Client: A methionine sits amid the helical face of this site on a bacterial PemK-like protein, with a minibinder's helices lying against it.

The target is: MRKYEAGTVVEVVFPFEEENASKRRPALVLSDDGGATLIVTKITSRNKGRRWDVCIKRDQFNGLSVDSFVQVDRVIKLSRDKVCDLIPRGSVGPLQLAVIMEKIREFKELSADKTGKSG

The starting binder is: DEEEDDEEEEISSKELIKILIEINGKYYEKLIKMAKKMKKGGTKMSEKEMKEFERAFMAFIVLAKMLIDMFRQ

A model of the two together, with the target as the first chain:
Amino acid sequence: MRKYEAGTVVEVVFPFEEENASKRRPALVLSDDGGATLIVTKITSRNKGRRWDVCIKRDQFNGLSVDSFVQVDRVIKLSRDKVCDLIPRGSVGPLQLAVIMEKIREFKELSADKTGKSG
Amino acid sequence: DEEEDDEEEEISSKELIKILIEINGKYYEKLIKMAKKMKKGGTKMSEKEMKEFERAFMAFIVLAKMLIDMFRQ
Repeated sequence: MRKYEAGTVVEVVFPFEEENASKRRPALVLSDDGGATLIVTKITSRNKGRRWDVCIKRDQFNGLSVDSFVQVDRVIKLSRDKVCDLIPRGSVGPLQLAVIMEKIREFKELSADKTGKSG
Repeated sequence: DEEEDDEEEEISSKELIKILIEINGKYYEKLIKMAKKMKKGGTKMSEKEMKEFERAFMAFIVLAKMLIDMFRQ
């Protein structure tokens, strides 16, 4: 019943059917109405040079262990049960969140065209 | 992990608009609370508080502009 504000960095768990281990990954909360699902975007530490990755430098406020990338082309609906820690890792600042939202919008506009090789 | 996930659901443009409105509304609420706190006590904002206020206000403006642009489409 605790709501996460937009910009909160949480740890999420994805089950792996073929492996006996769940991987914990950071995700950025974009929306949480307190219901059964959240809207998040994935965060990765891997620099793959992707067009739609937004770089975030780690700091003491966002709780990231290394400089990371927000995958703005991977905005998904996530079950609340997948959030593994009640206390979040941290949060990004409001200006960083605004930049991320702008990139998400740009991606959605371009991908509706279906002509690019955006991920 | 760039492997495809069959259970991923993408959000729609309508959902994105709703998210932007929600975020902007929460920033508006924060800005109002900060302004009321400053007025109520006659309390002078610290340098840290003023920077926080400025960042929230700038984010609010950016998000509002984004909504205007999306609405024109």

Consultant: Bear in mind that every structure and binding effect here is a computed prediction, with no measurement behind it.

Client: In the opening round, does the binder mutation I11L gain or lose affinity?

Consultant: Neither, by prediction, so the starting design remains the current lead. In the binder's loop, leucine still rests on target Ile39 and Val75 and keeps its backbone hydrogen bond to Lys108. It gives up packing against target Lys77 at little apparent cost.

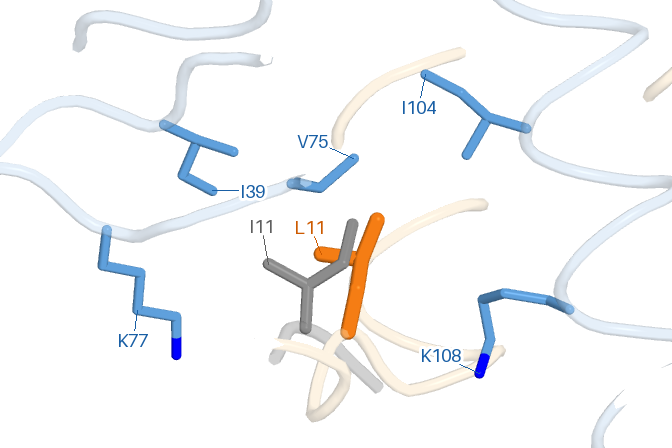
I11L, with the old side chain gray, the new one orange, and target Ile39, Val75, Lys77, Ile104 and Lys108 blue. Each close-up shows one of several predicted models, with close polar atoms joined by dashes; the discussion ignores those that don't recur across predictions.

Client: Does V62I with D69K retain less affinity than the current lead?

Consultant: No, it is predicted to hold more, and both carry forward. In helix 2, Ile62 keeps the contact with target Ala98, which binder Met66 now also reaches. Asp69 only grazed target Arg105; Lys69 sits near that like charge but forms a salt bridge with target Glu102. Either mutation could be responsible.

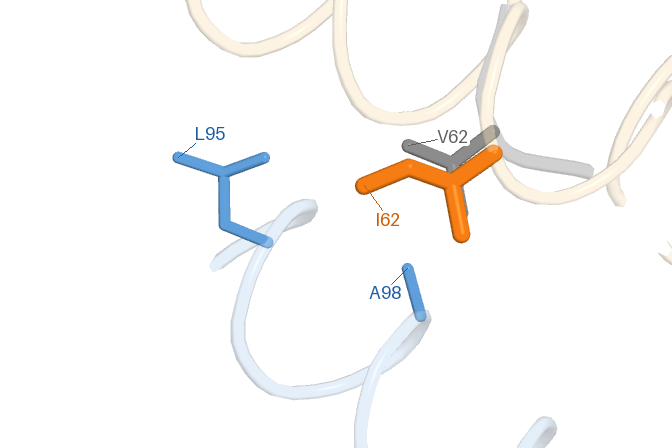
V62I beside target Leu95 and Ala98.

Client: Should we consider D1E with E10R a downgrade?

Consultant: No, essentially a lateral move in the model, and the lead stands. Binder position 1 has no settled contact either way, and position 10 only brushes target Val75, which may explain why reversing its charge is tolerated.

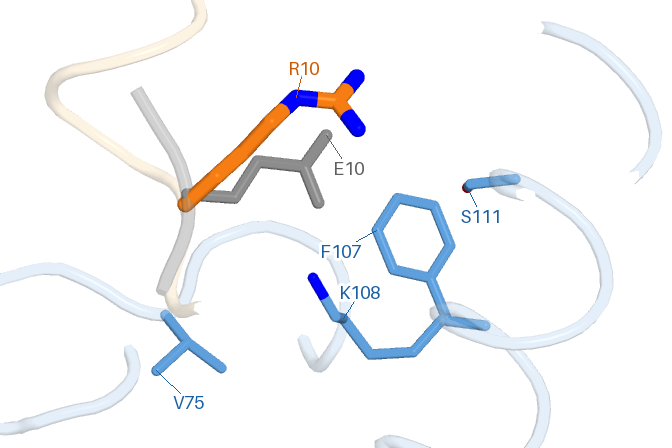
E10R near target Val75, Phe107 and Lys108.

Client: Would S12E with Y27D improve our hit?

Consultant: No, it is a large predicted setback. Tyr27 in helix 1 lies against target Pro94, whereas the small, charged aspartate hardly reaches that nonpolar ring. Binder position 12 loses its faint touch on target Lys108, and the contacts gained in helix 2 disappear. Lost ring packing is a plausible cause, though not isolated.

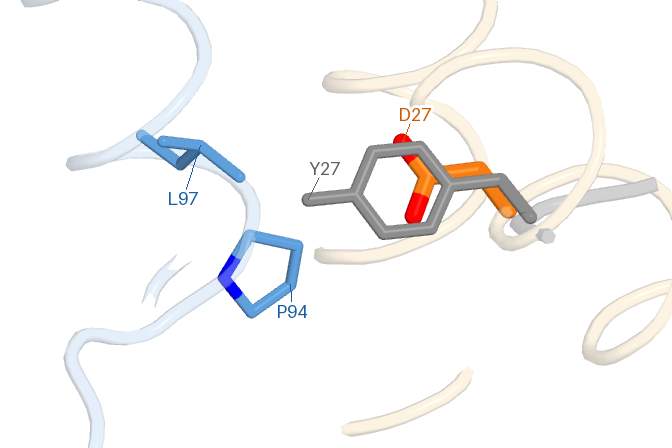
Y27D beside target Pro94 and Leu97.

Client: Any binding benefit from E3W, E10W and I19N?

Consultant: None. They are a severe predicted liability, leaving no reliable placement for the binder. Its loop positions 3 and 10 had little or no contact, but Ile19 in helix 1 nestled against target Leu30, Ser31 and Ile39. I suspect polar asparagine suits that largely greasy patch poorly, though the tryptophans may contribute.

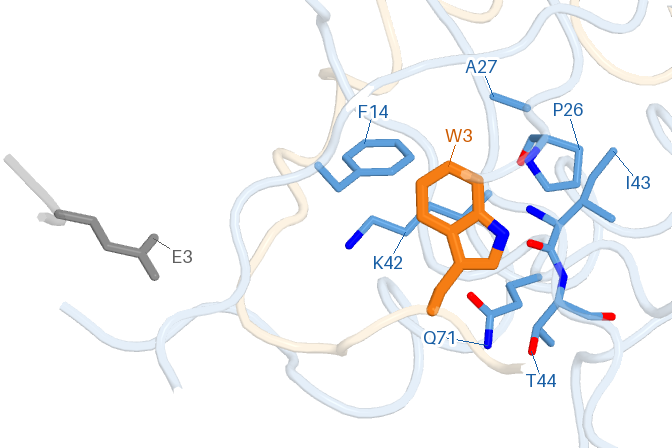
E3W, laid onto the earlier design's pose, near target Phe14, Pro26 and Lys42.

Client: Does E9D with R55K lose or gain affinity?

Consultant: Neither is predicted, so neither is kept. In this lead, binder position 9 merely skims target Val75, as does its replacement. In helix 2, Lys55 leans on target Leu95 as arginine did, probably because both offer a long hydrocarbon stem.

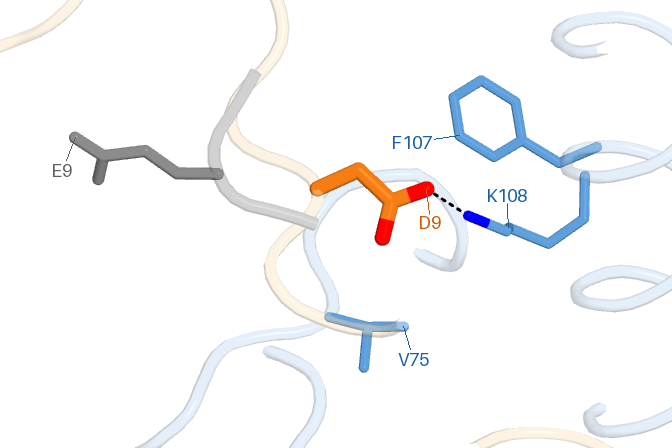
E9D near target Val75, Phe107 and Lys108.

Client: Does M70F retain less affinity?

Consultant: Yes, the model says it retains less. Either side chain meets target Arg105 from helix 2, but with phenylalanine, binder Met66 leaves target Ala98 and binder Lys69 loses its bridge to Glu102. The rigid ring may fit less easily than flexible methionine.

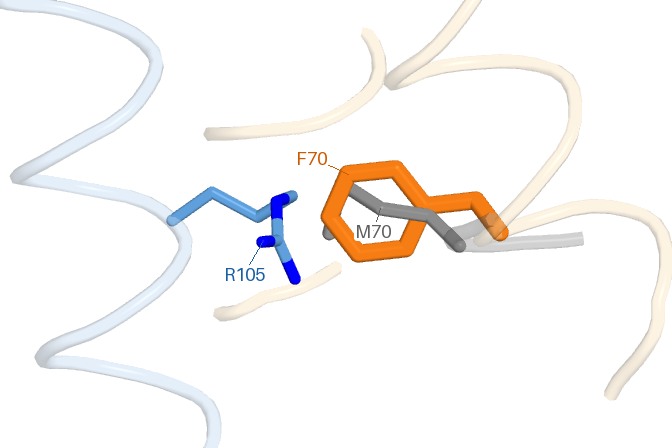
M70F beside target Arg105.

Client: Is the combination of S13N, L20I and Y27F a downgrade?

Consultant: No, a predicted upgrade, and these helix 1 mutations join the current lead. Phe27 covers target Pro94 without tyrosine's hydroxyl, and Asn13 grazes target Lys108 as serine did. Ile20 touches target Met101 less than leucine did, while binder Met66 slips off Ala98. These contacts don't explain the gain.

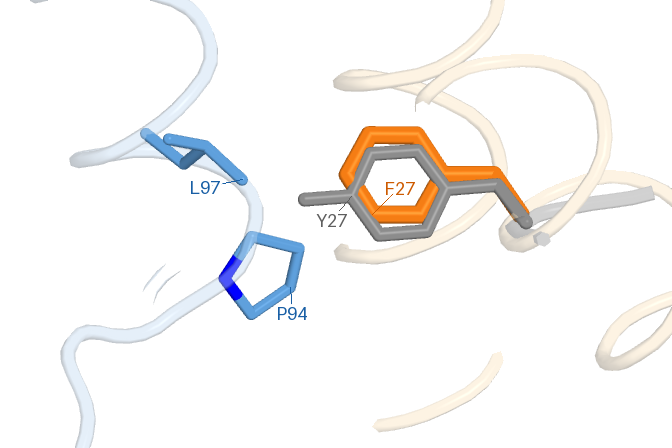
Y27F beside target Pro94 and Leu97.

Client: Would swapping in S12T be an improvement?

Consultant: No, it is modelled as a lateral change, so Ser12 stays. Both small hydroxyl side chains only brush target Lys108 from the loop, and the extra methyl finds no new partner.

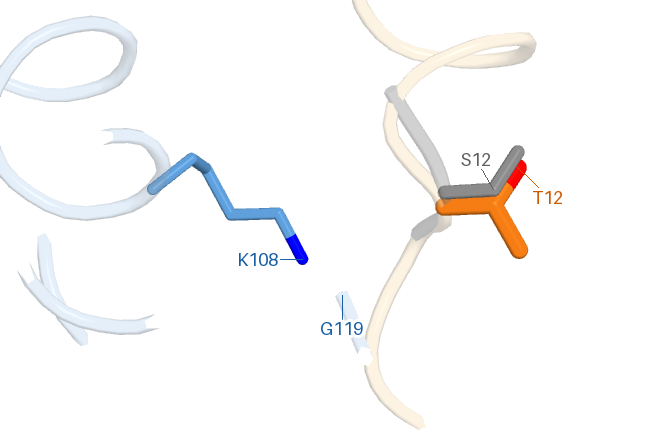
S12T near target Lys108 and Gly119.

Client: Any benefit from E4S with N13D?

Consultant: No predicted benefit or harm, and the lead is unchanged. Binder Asp13 turns a light touch on target Lys108 into a salt bridge, while position 4 loses its slight contact with target Lys42. Binder Glu9 also stops packing against target Lys77, possibly offsetting the new charge pair.

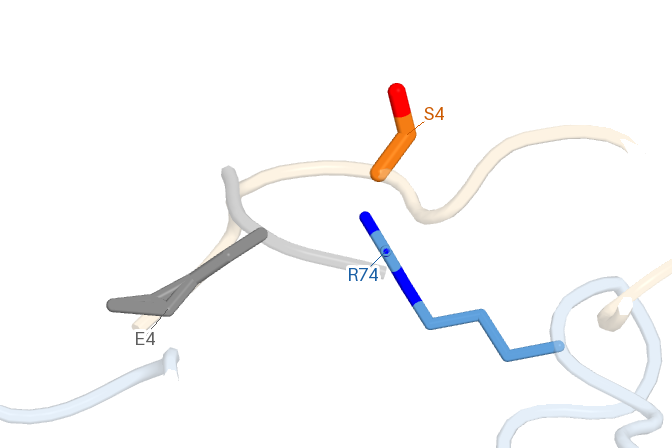
E4S near target Arg74, with the old binder laid onto the new pose.

Client: Does A56T lose or gain affinity?

Consultant: It gains predicted affinity and becomes the current lead. Alanine and threonine alike sit in helix 2 at the fringe of target Pro94, so the contacts offer no clear reason.

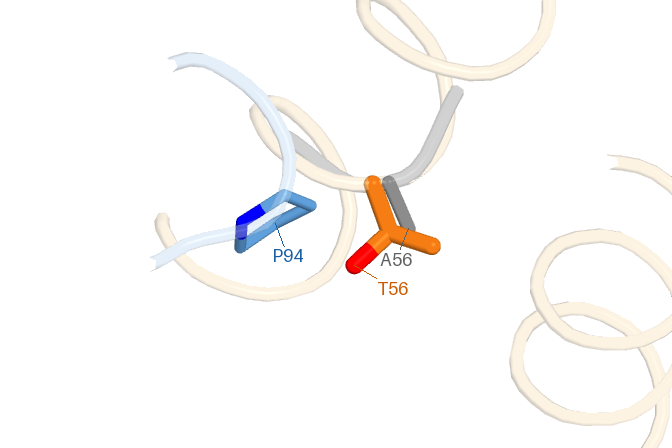
A56T beside target Pro94.

Client: Does a variant with E3S, E15N and I20P retain less affinity?

Consultant: Yes, far less is expected, and the model cannot place it reliably. Previously, binder Glu3 had no stable partner, Glu15 paired with target Lys77, and Ile20 grazed target Met101. Proline lacks the backbone hydrogen a helix needs, so disruption of helix 1 is my inference, though the mutations come together.

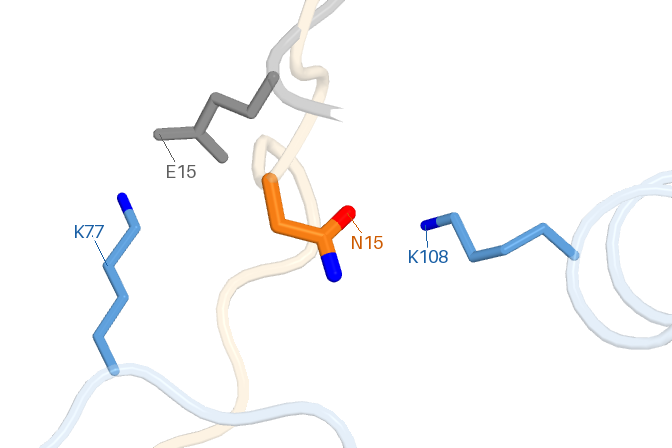
E15N, laid onto the earlier design's pose, near target Lys77 and Lys108.

Client: Should A59L, L63S and M66A count as a downgrade?

Consultant: Yes, a large predicted downgrade. In helix 2, Leu59 keeps alanine's contacts with target Pro94 and Leu95. Ser63 still meets target Met101 but loses Ala98, and Ala66 scarcely reaches target Met101, Glu102 and Arg105, which methionine covered. The binder shifts, its Lys18 gaining a salt bridge to target Asp33 as its Glu9 loses one to Lys77. Stripping nonpolar bulk from around target Met101 probably hurts.

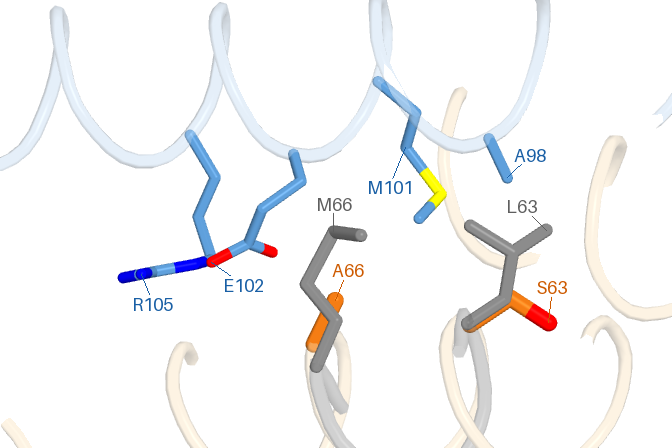
M66A and L63S near target Ala98, Met101, Glu102 and Arg105.

Client: Would D6L, T56V and A59W improve our hit?

Consultant: No, the model shows a major setback. Binder positions 6 and 56 lose their faint contacts with target Phe16 and Pro94, respectively. Trp59 keeps target Leu95 but trades Pro94 for Ala98 and Val99. The pose moves, separating binder Leu16, Ile62 and Leu63 from target Arg105, Ala98 and Met101, respectively. The bulky ring may act as a wedge where alanine allowed close approach.

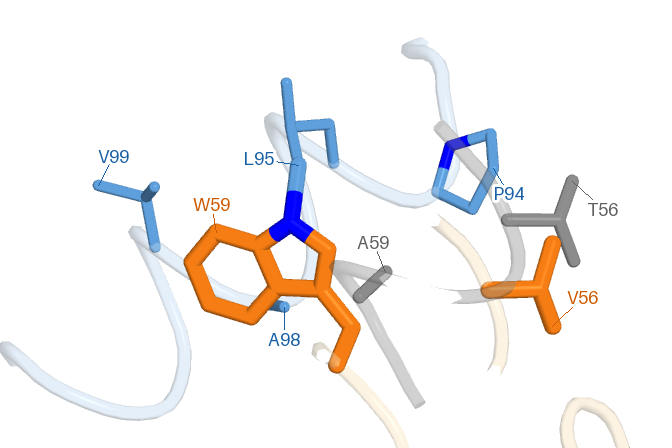
A59W and T56V near target Pro94, Leu95, Ala98 and Val99.

Client: Any binding benefit from E9G?

Consultant: No benefit and no harm are predicted, so Glu9 stays. In the current lead it holds target Lys77 through packing, a salt bridge and a backbone hydrogen bond. Glycine leaves only glancing contacts, and binder Glu8 comes off target Ile76, suggesting this stretch of loop contributes little.

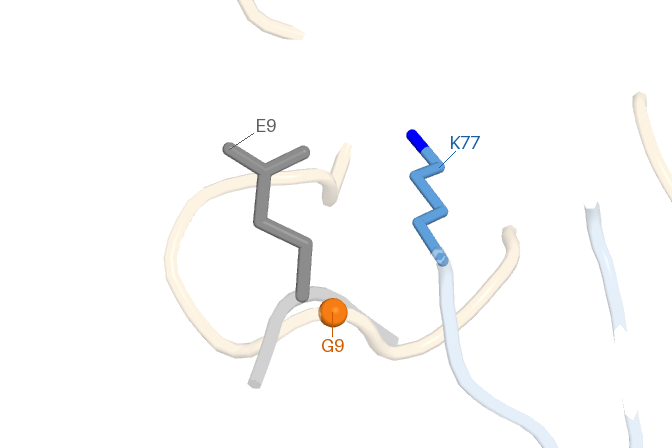
E9G beside target Lys77.

Client: Does E9G gain or lose affinity when paired with E15Q?

Consultant: Neither, by prediction, and the lead holds. Both binder glutamates give up salt bridges to target Lys77; Gly9 just skims target Val75, and Gln15 brushes target Ile39 and Lys77. These charge pairs seem dispensable, perhaps because water competes for them.

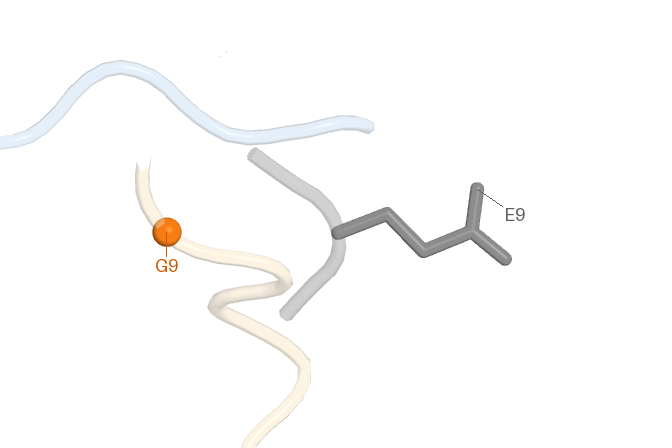
E9G, with the old binder laid onto the new pose and no target residue close enough to draw.

Client: Does I23E with L63F retain less affinity?

Consultant: Yes, it is computed to retain less. Ile23 in helix 1 touches target Ala6, Leu97 and Met101, while glutamate keeps only Ala6, and binder Glu22 loses its hydrogen bond to target Ser31. Binder Phe63 adds target Leu97 to leucine's contacts, and binder Lys69 regains its bridge to Glu102. A charge on this nonpolar patch likely outweighs those additions, although the larger ring could share the blame.

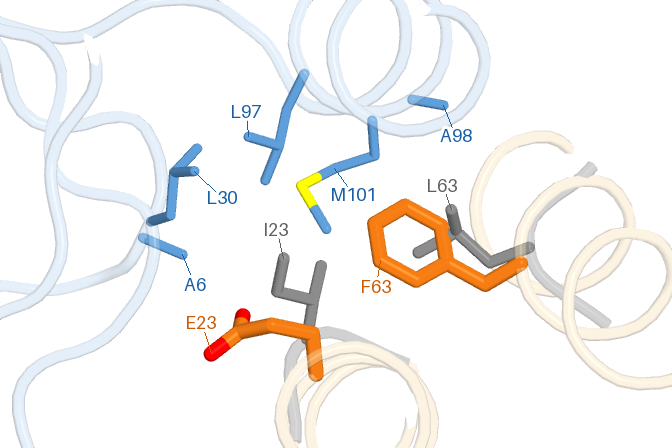
I23E and L63F near target Ala6, Leu30, Leu97, Ala98 and Met101.

Client: Which design comes out best?

Consultant: The one carrying S13N, L20I, Y27F, A56T, V62I and D69K. It is predicted to bind far better than the start, with a confidently modelled interface.

Its sequence is: DEEEDDEEEEISNKELIKIIIEINGKFYEKLIKMAKKMKKGGTKMSEKEMKEFERTFMAFIILAKMLIKMFRQ

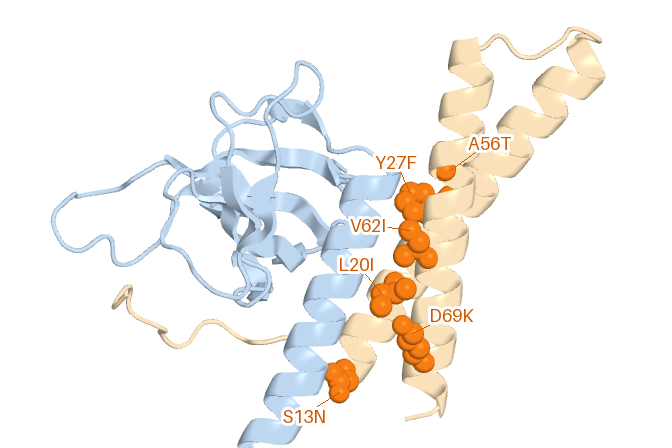
The final complex, with the target pale blue, the binder pale orange and side chains that differ from the start as orange spheres.

Client: So what does this target want from a binder?

Consultant: The predictions favor nonpolar packing from both helices. In helix 1, that means Ile19 against target Leu30 and Ile39, Ile23 against target Ala6, Leu97 and Met101, and an aromatic ring at position 27 over target Pro94. In helix 2, they favor small Ala59, with Ile62, Leu63 and Met66 covering the target's Ala98 and Met101 face. Most of this is inferred from combined mutations; the preferences for threonine over alanine at binder position 56 and methionine over phenylalanine at 70 are isolated.

The binder's loop and its salt bridges to target Lys77 look more forgiving. The predictions argue against polar or charged replacements on the greasy patches, proline within helix 1, shrinking binder positions 63 and 66, and a bulky ring at 59.